Engineer: The target is the TrpR like protein YerC-YecD from the Terrabacteria group, or possibly one domain of it: MPDMNEQVDYICDIFSKANNKEDVLSILEDVCTTKELDAIFQRFKIAQMLRDGLTFSKIEELTGISSTTITRVSKCLKNGQGYKKVFNEFDIKIKY

The starting design is an 89-residue minibinder: SSLLEDDLTPKQRAMLFALKTAAVMGLAAKVILKEKAGKKGDGDDDEIDKKAKSFAKDLFKDQIDLYRDEYLNNDDDDDDEEEEEEEEG

Structure prediction before any mutation:
Amino acid sequence: MPDMNEQVDYICDIFSKANNKEDVLSILEDVCTTKELDAIFQRFKIAQMLRDGLTFSKIEELTGISSTTITRVSKCLKNGQGYKKVFNEFDIKIKY
Amino acid sequence: SSLLEDDLTPKQRAMLFALKTAAVMGLAAKVILKEKAGKKGDGDDDEIDKKAKSFAKDLFKDQIDLYRDEYLNNDDDDDDEEEEEEEEG
Repeated sequence: MPDMNEQVDYICDIFSKANNKEDVLSILEDVCTTKELDAIFQRFKIAQMLRDGLTFSKIEELTGISSTTITRVSKCLKNGQGYKKVFNEFDIKIKY
Repeated sequence: SSLLEDDLTPKQRAMLFALKTAAVMGLAAKVILKEKAGKKGDGDDDEIDKKAKSFAKDLFKDQIDLYRDEYLNNDDDDDDEEEEEEEEG
């Protein structure tokens, strides 16, 4: 596996001081555009909708998001670990 | 449109977006988990940081694995199509 862990580790070390909303917002505004933040949020919103049992057609109807994006989220939710941790380990519910 | 290859390749752009996603959601998870534990410093900070870090790494890996699969399919706009139509060139 490529050593991308080093870059993620470095980012996590920087973020260790972000213990409140103000620090989080300040960092996010420096490293992400508003469009990028919205794109990230929409993916997690879609993941919640999929987990709630909504169909691709219903999600498209409610959000206007393409089926290609919904498919990508579905693959990550099914095959990956990140989205699963949000719902299963962290017990976070994303409101839509 | 033609982009400067020396700046960022499509693969590098996908990696950067995956890294930003991991960073954003790792930070959010850290804050949320600390709030759920009650920010009294009851000895869970190290465990919460570890969970947030592991989560960020998992998100990053998941996104890279997805992008790598789509990239090898030679569709140059699947990943960049957050609305599926950017950077047709």

How does it sit?

Analyst: Every structure and outcome here comes from a computational model, so the effects are plausible but untested. The binder uses its second and third helices. On helix 2, F17, V24 and M25 gather around target I40, while K20 forms a salt bridge with target E36. On helix 3, F55 lies against target V86 and F90, F60 meets target M4 and V8, and D62 hydrogen-bonds to the backbone of target Q81 and G82. Farther along, binder L66 and E70 reach target R72.

Engineer: Round 1 mutates the binder with M to Y at position 25, L to I at 27, L to Q at 66 and D to L at 77. What happens?

Analyst: It ranks far worse, and the start remains the running best. No reliable complex is predicted. Binder M25 originally rests on target I40 and F44, and L27 on target F15 and V24. A rigid ring or different branching might fit badly there, but the four mutations cannot be separated.

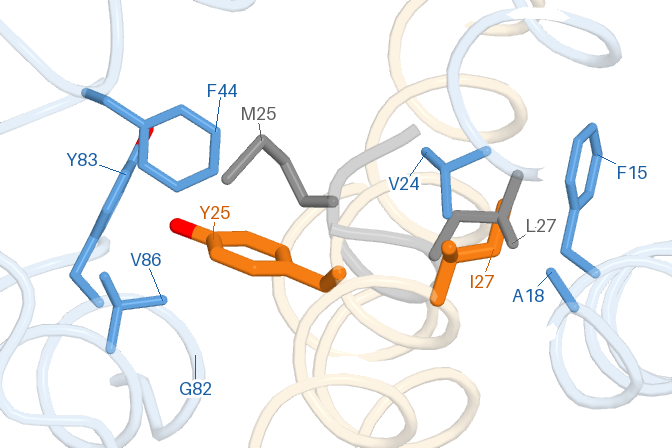
M to Y at position 25 and L to I at 27 near target F15, V24 and F44, with old side chains gray, new ones orange and target residues blue. Each close-up shows one of several predicted models, with close polar atoms joined by dashes; a bond that most other predictions lack is treated as absent in the text.

Engineer: Round 2 has A to V at position 52 and L to M at 66.

Analyst: This ranks better and becomes the running best. Binder M66 keeps leucine's partners, target R72, K75 and C76, while position 52 has no steady contact either way. Binder L59 gains target Y83, and Y67 gains target R72. Flexible methionine may settle more easily along the arginine and lysine stems, though either mutation could be responsible.

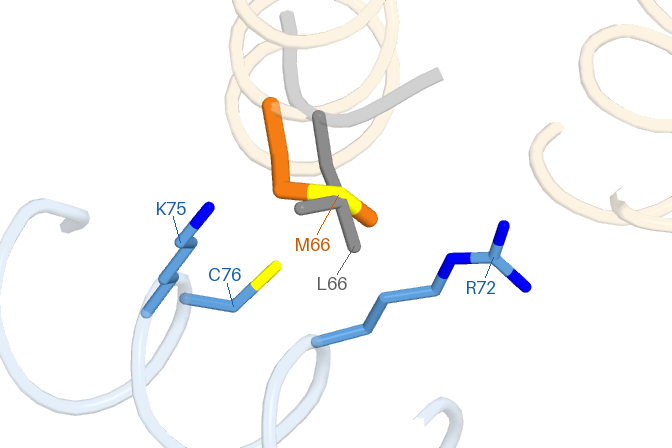
L to M at position 66 beside target R72, K75 and C76.

Engineer: What about round 3, with L to M at position 8, T to S at 21, A to V at 29 and L to M at 59?

Analyst: Better than the running best, so all four carry forward. On helix 2, V29 adds target I92 to alanine's contact with target F90, plausibly filling hydrophobic space. Binder S21 stays on target I40, and M59 keeps target G82 and Y83 but leaves F44. Loop position 8 has no steady partner. No single mutation can claim the gain.

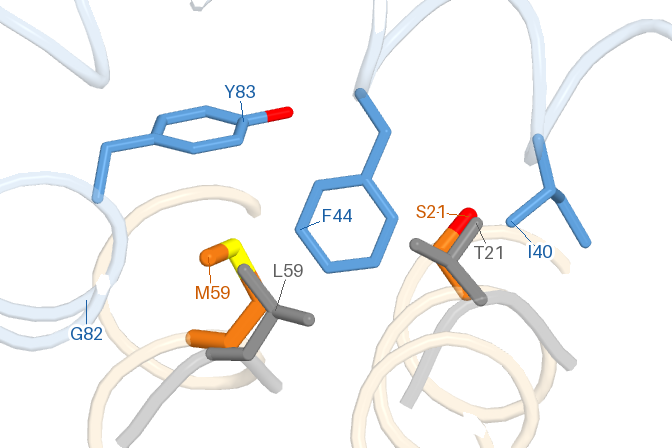
L to M at position 59 and T to S at 21, with target I40, F44, G82 and Y83.

Engineer: Round 4 tries K to E at position 36 and R to Y at 68.

Analyst: The ranking is about level, and the running best stays. Binder 36 loses its hydrogen bond to the backbone of target D91, and binder 68 its faint touch on target M1. Both contacts seem dispensable.

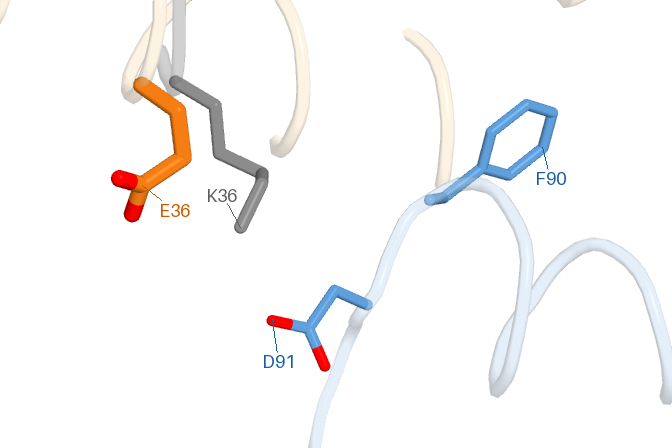
K to E at position 36 near target F90 and D91.

Engineer: And L to N at position 27 with E to G at 85, in round 5?

Analyst: About the same, so neither is kept. Binder N27 still meets target F15 and V24 but loses target I27 and L28, and loop position 85 stays clear. A polar residue is surprisingly well tolerated on this hydrophobic patch.

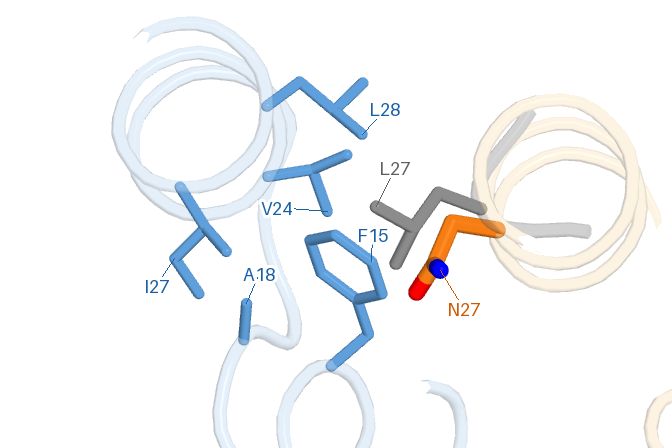
L to N at position 27 among target F15, V24, I27 and L28.

Engineer: Round 6 pairs M to Y at position 59 with D to V at 62.

Analyst: The pair ranks far worse and is dropped. Binder Y59 hydrogen-bonds to target Y83 but leaves G82. Binder V62 touches target C76, and aspartate's bonds to the backbone of target Q81 and G82 disappear. Valine's side chain cannot accept hydrogen bonds, which is a likely cost, though the tyrosine may contribute.

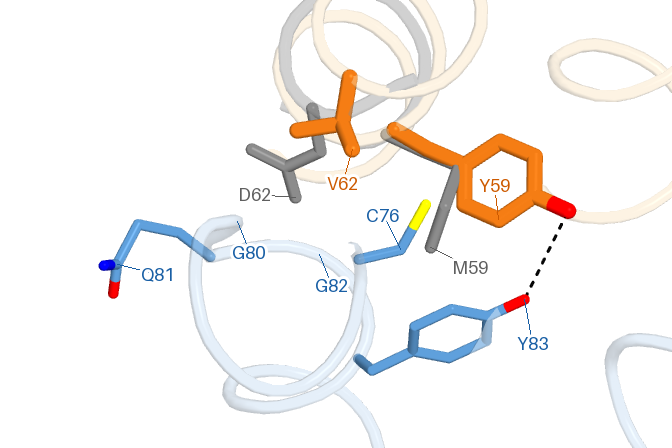
D to V at position 62 and M to Y at 59, with target C76, Q81, G82 and Y83.

Engineer: Round 7 brings K to T at position 20, M to I at 25, L to F at 33 and Y to V at 67.

Analyst: Far worse, with no dependable placement on the target, so the running best holds. Threonine cannot reproduce binder K20's salt bridge to target E36, and branched isoleucine may not follow methionine between target I40, F44 and Y83. The contacts of binder 33 with target F90 and binder 67 with target R72 are also at stake, so the cause is open.

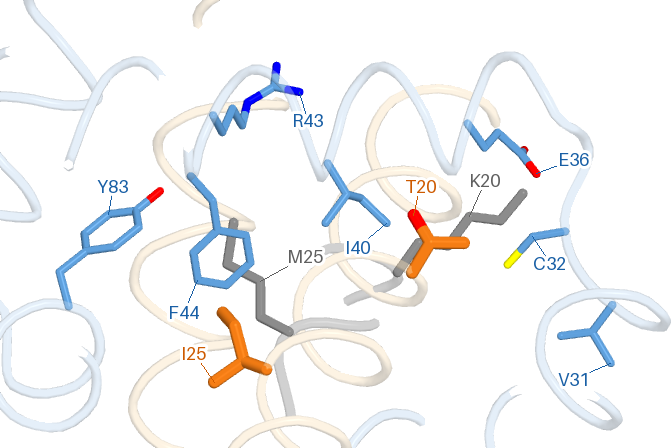
K to T at position 20 and M to I at 25, with target E36, I40, F44 and Y83.

Engineer: How does round 8 fare, with M to F at position 25, A to W at 56, D to H at 62 and Y to E at 67?

Analyst: It ranks far worse and is discarded. The model cannot place it convincingly. Binder A56 only grazes target V8 and C12, but may have no room for tryptophan. Binder D62's backbone-binding carboxylate also goes. Each of the three replacements for M25 has now accompanied a collapse, always alongside other mutations.

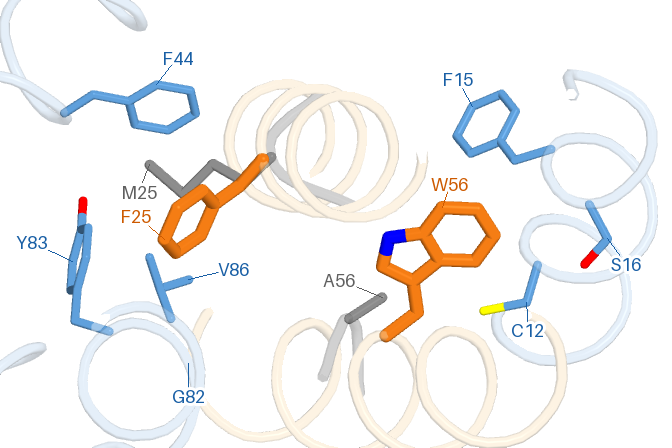
M to F at position 25 and A to W at 56, with target C12, F15, F44 and Y83.

Engineer: Round 9 combines K to E at position 36 with E to R at 85.

Analyst: The ranking hardly moves, and nothing is adopted. Binder 36 again gives up target D91 at no evident cost, and the reversed charge at binder 85 finds no steady partner.

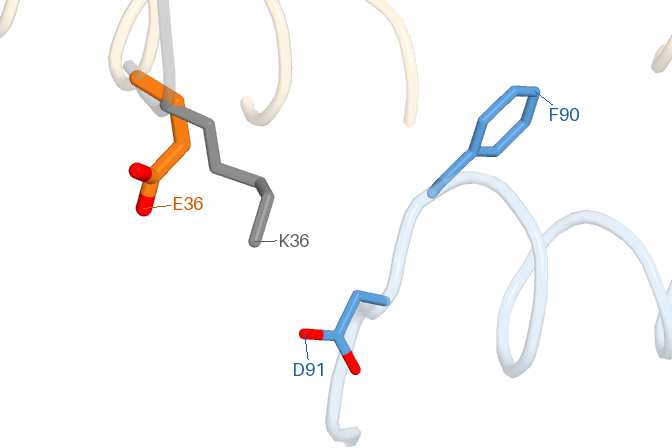
K to E at position 36 beside target F90 and D91.

Engineer: Round 10 has K to E at position 30, M to F at 59, E to D at 85 and E to M at 87.

Analyst: It ties with the running best, which stays. Binder 30 loses its hydrogen bonds to the backbone of target F15 and A18. In the loop, D85 bonds to target T69 and M87 brushes target R43, so losses and gains may cancel. Binder F59 keeps target G82 and Y83, suggesting that a ring there was not itself the trouble in round 6.

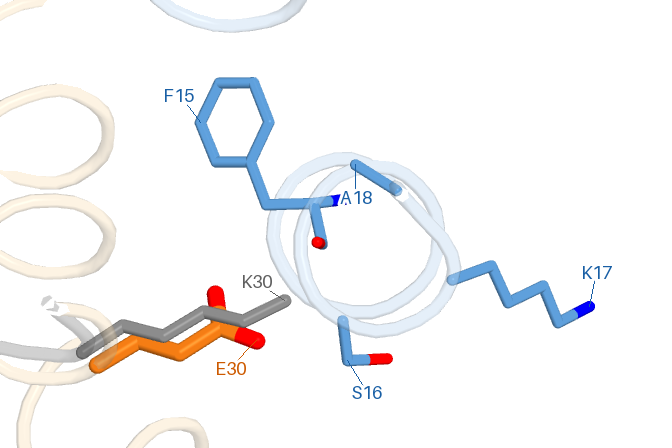
K to E at position 30 near target F15, S16 and A18.

Engineer: In round 11, it is V to N at position 29, F to R at 55, R to K at 68 and E to Q at 82.

Analyst: That ranks far worse, yields no trustworthy complex and is set aside. Binder V29 and F55 normally cover the hydrophobic patch of target V86, F90 and I92. Burying polar or charged groups there is probably costly, whereas binder 68 and 82 had little or no contact to lose.

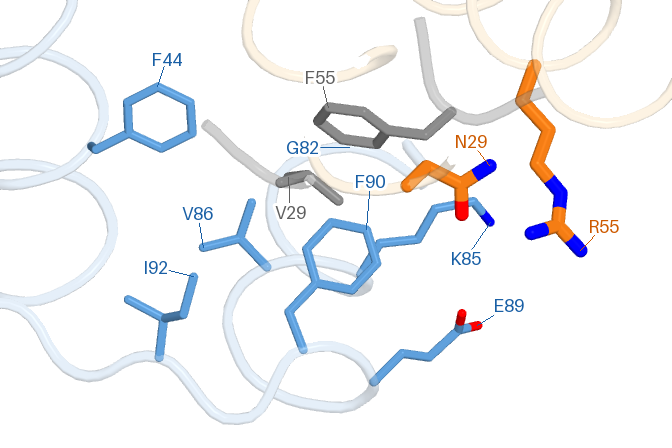
F to R at position 55 and V to N at 29, with target V86, F90 and I92.

Engineer: Round 12 makes D to E at position 49, F to V at 55, F to Y at 60 and M to D at 66.

Analyst: Worse, so the running best is unchanged. Binder E49 still meets target S16, and Y60 keeps target M4 and V8, but the smaller V55 loses target V86. Binder D66 trades methionine's packing for salt bridges with target R72 and K75. Those apparently do not make up for the packing lost across the design.

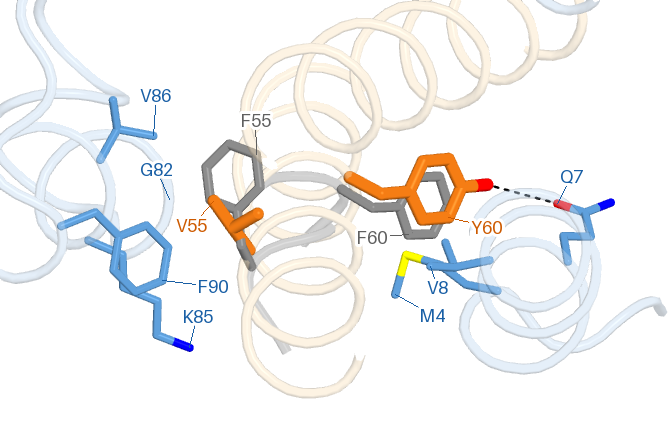
F to V at position 55 and F to Y at 60, with target M4, V8, V86 and F90.

Engineer: What of F to I at position 55 and F to L at 60, in round 13?

Analyst: They rank far worse and are not kept. Binder I55 retains target V86 and F90, exchanging G82 for K85, and L60 retains target M4 and V8. Elsewhere, binder V24 leaves target L37 and M25 leaves target I40. These shifts hardly explain so large a drop, but broad rings may seat the helix better than aliphatic side chains do.

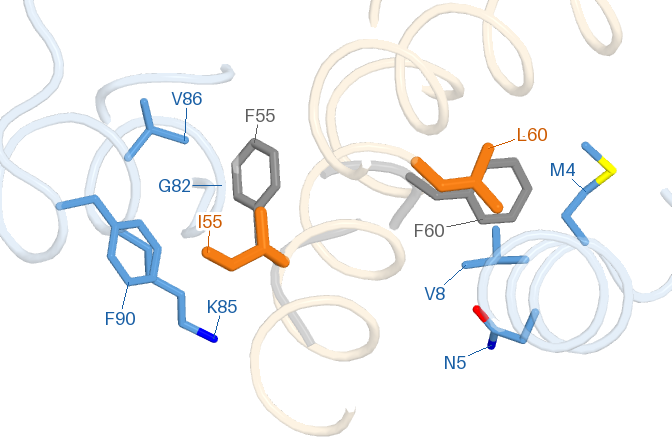
F to I at position 55 and F to L at 60, with target M4, V8, K85 and F90.

Engineer: Round 14 tries M to L at position 59 and M to F at 66.

Analyst: The result ranks worse, and both methionines stay. Binder L59 touches target F44 instead of G82 and Y83. Binder F66 leaves target R72 and adds N79 and G80. Leucine at 59 was present in an earlier running best, so I suspect the ring at 66, without proof.

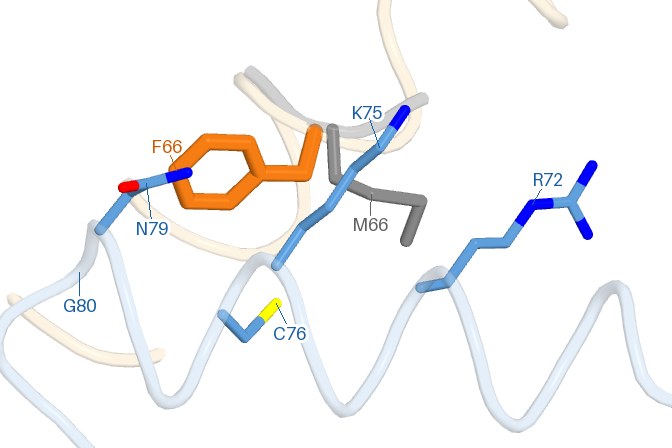
M to F at position 66 among target R72, K75, C76, N79 and G80.

Engineer: Round 15 has V to A at position 29 and E to D at 70.

Analyst: This one ranks worse and is dropped. Binder A29 keeps target F90 but no longer reaches I92. Binder D70 forms salt bridges with target R72 and K75 but loses glutamate's packing on R72. Together with round 3, this hints that valine's extra bulk helps.

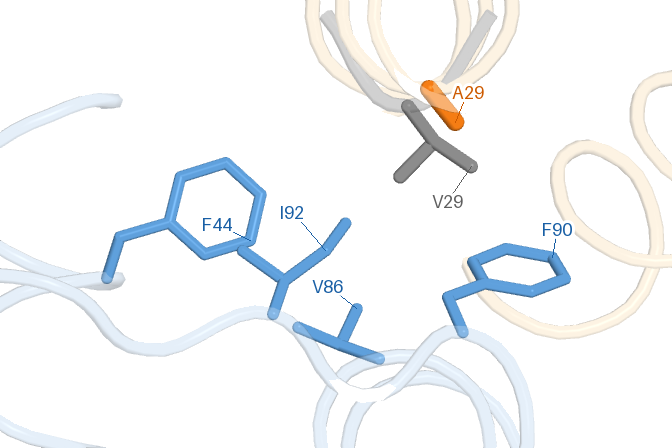
V to A at position 29 near target V86, F90 and I92.

Engineer: And round 16, with M to L at position 15 and Y to R at 67?

Analyst: No real difference in rank, so the running best stands. Binder L15 loses target M4 and only skims M1. Binder R67 still lies against target R72 despite their like charges, perhaps because water softens the repulsion.

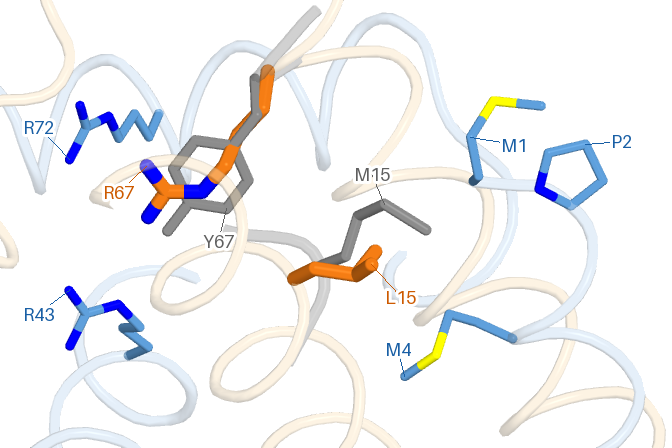
Y to R at position 67 and M to L at 15, with target M1, M4 and R72.

Engineer: Round 17 makes L to Y at position 27 and I to V at 32.

Analyst: It ranks about even and is not taken up. Binder Y27 keeps only target V24, losing F15, I27 and L28, while V32 still reaches target I92. As with asparagine, reduced packing at binder 27 seems to matter little.

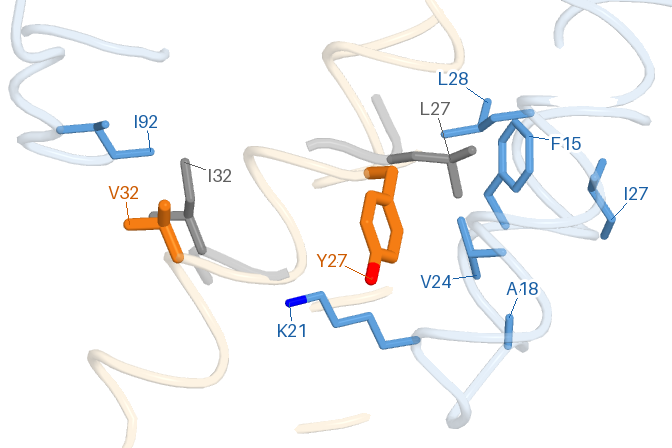
L to Y at position 27 and I to V at 32, with target F15, V24 and I92.

Engineer: Round 18 pairs A to L at position 23 with E to D at 85.

Analyst: It ranks better and takes over as the running best. Binder A23 touched target I11 and F15, while leucine keeps I11 and reaches target I14 and V31 instead of F15. Binder A56 now meets target F15. With binder D85 making no steady contact, fuller hydrophobic packing at 23 is the likelier explanation.

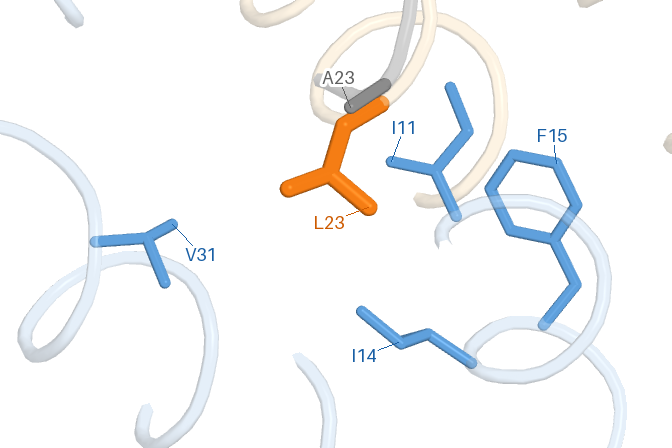
A to L at position 23 among target I11, I14, F15 and V31.

Engineer: Which design is best overall?

Analyst: The one carrying the mutations of rounds 2, 3 and 18. It ranks far better than the start and has a confidently predicted interface, though actual binding is unknown. Its sequence is: SSLLEDDMTPKQRAMLFALKSALVMGLAVKVILKEKAGKKGDGDDDEIDKKVKSFAKDMFKDQIDMYRDEYLNNDDDDDDEEEEDEEEG

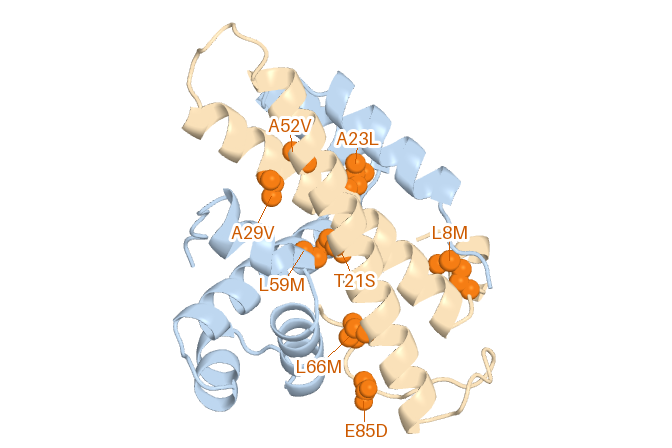
The final complex, with the target pale blue, the binder pale orange and side chains that differ from the start as orange spheres.

Engineer: So what does this target want from a binder?

Analyst: The predictions favor well-fitted hydrophobic side chains on both helices, although grouped mutations leave each position's share uncertain. That means leucine at binder 23 against target I11, I14 and V31, valine at 29 against target F90 and I92, and methionine at 25 against target I40, F44 and Y83. On helix 3, they favor phenylalanine at 55 over target V86 and F90, an aromatic ring at 60 over target M4 and V8, methionine or phenylalanine at 59, and methionine at 66. The polar contacts to preserve are binder D62 with the backbone of target Q81 and G82, and probably binder K20 with target E36.

They disfavor polar groups at binder 29 and 55, smaller side chains at 55 and 60, rings or branching at 25, great bulk at 56, and exchanging packing for salt bridges near target R72 and K75. Binder positions 15, 27, 36, 68 and 85 look comparatively free to vary.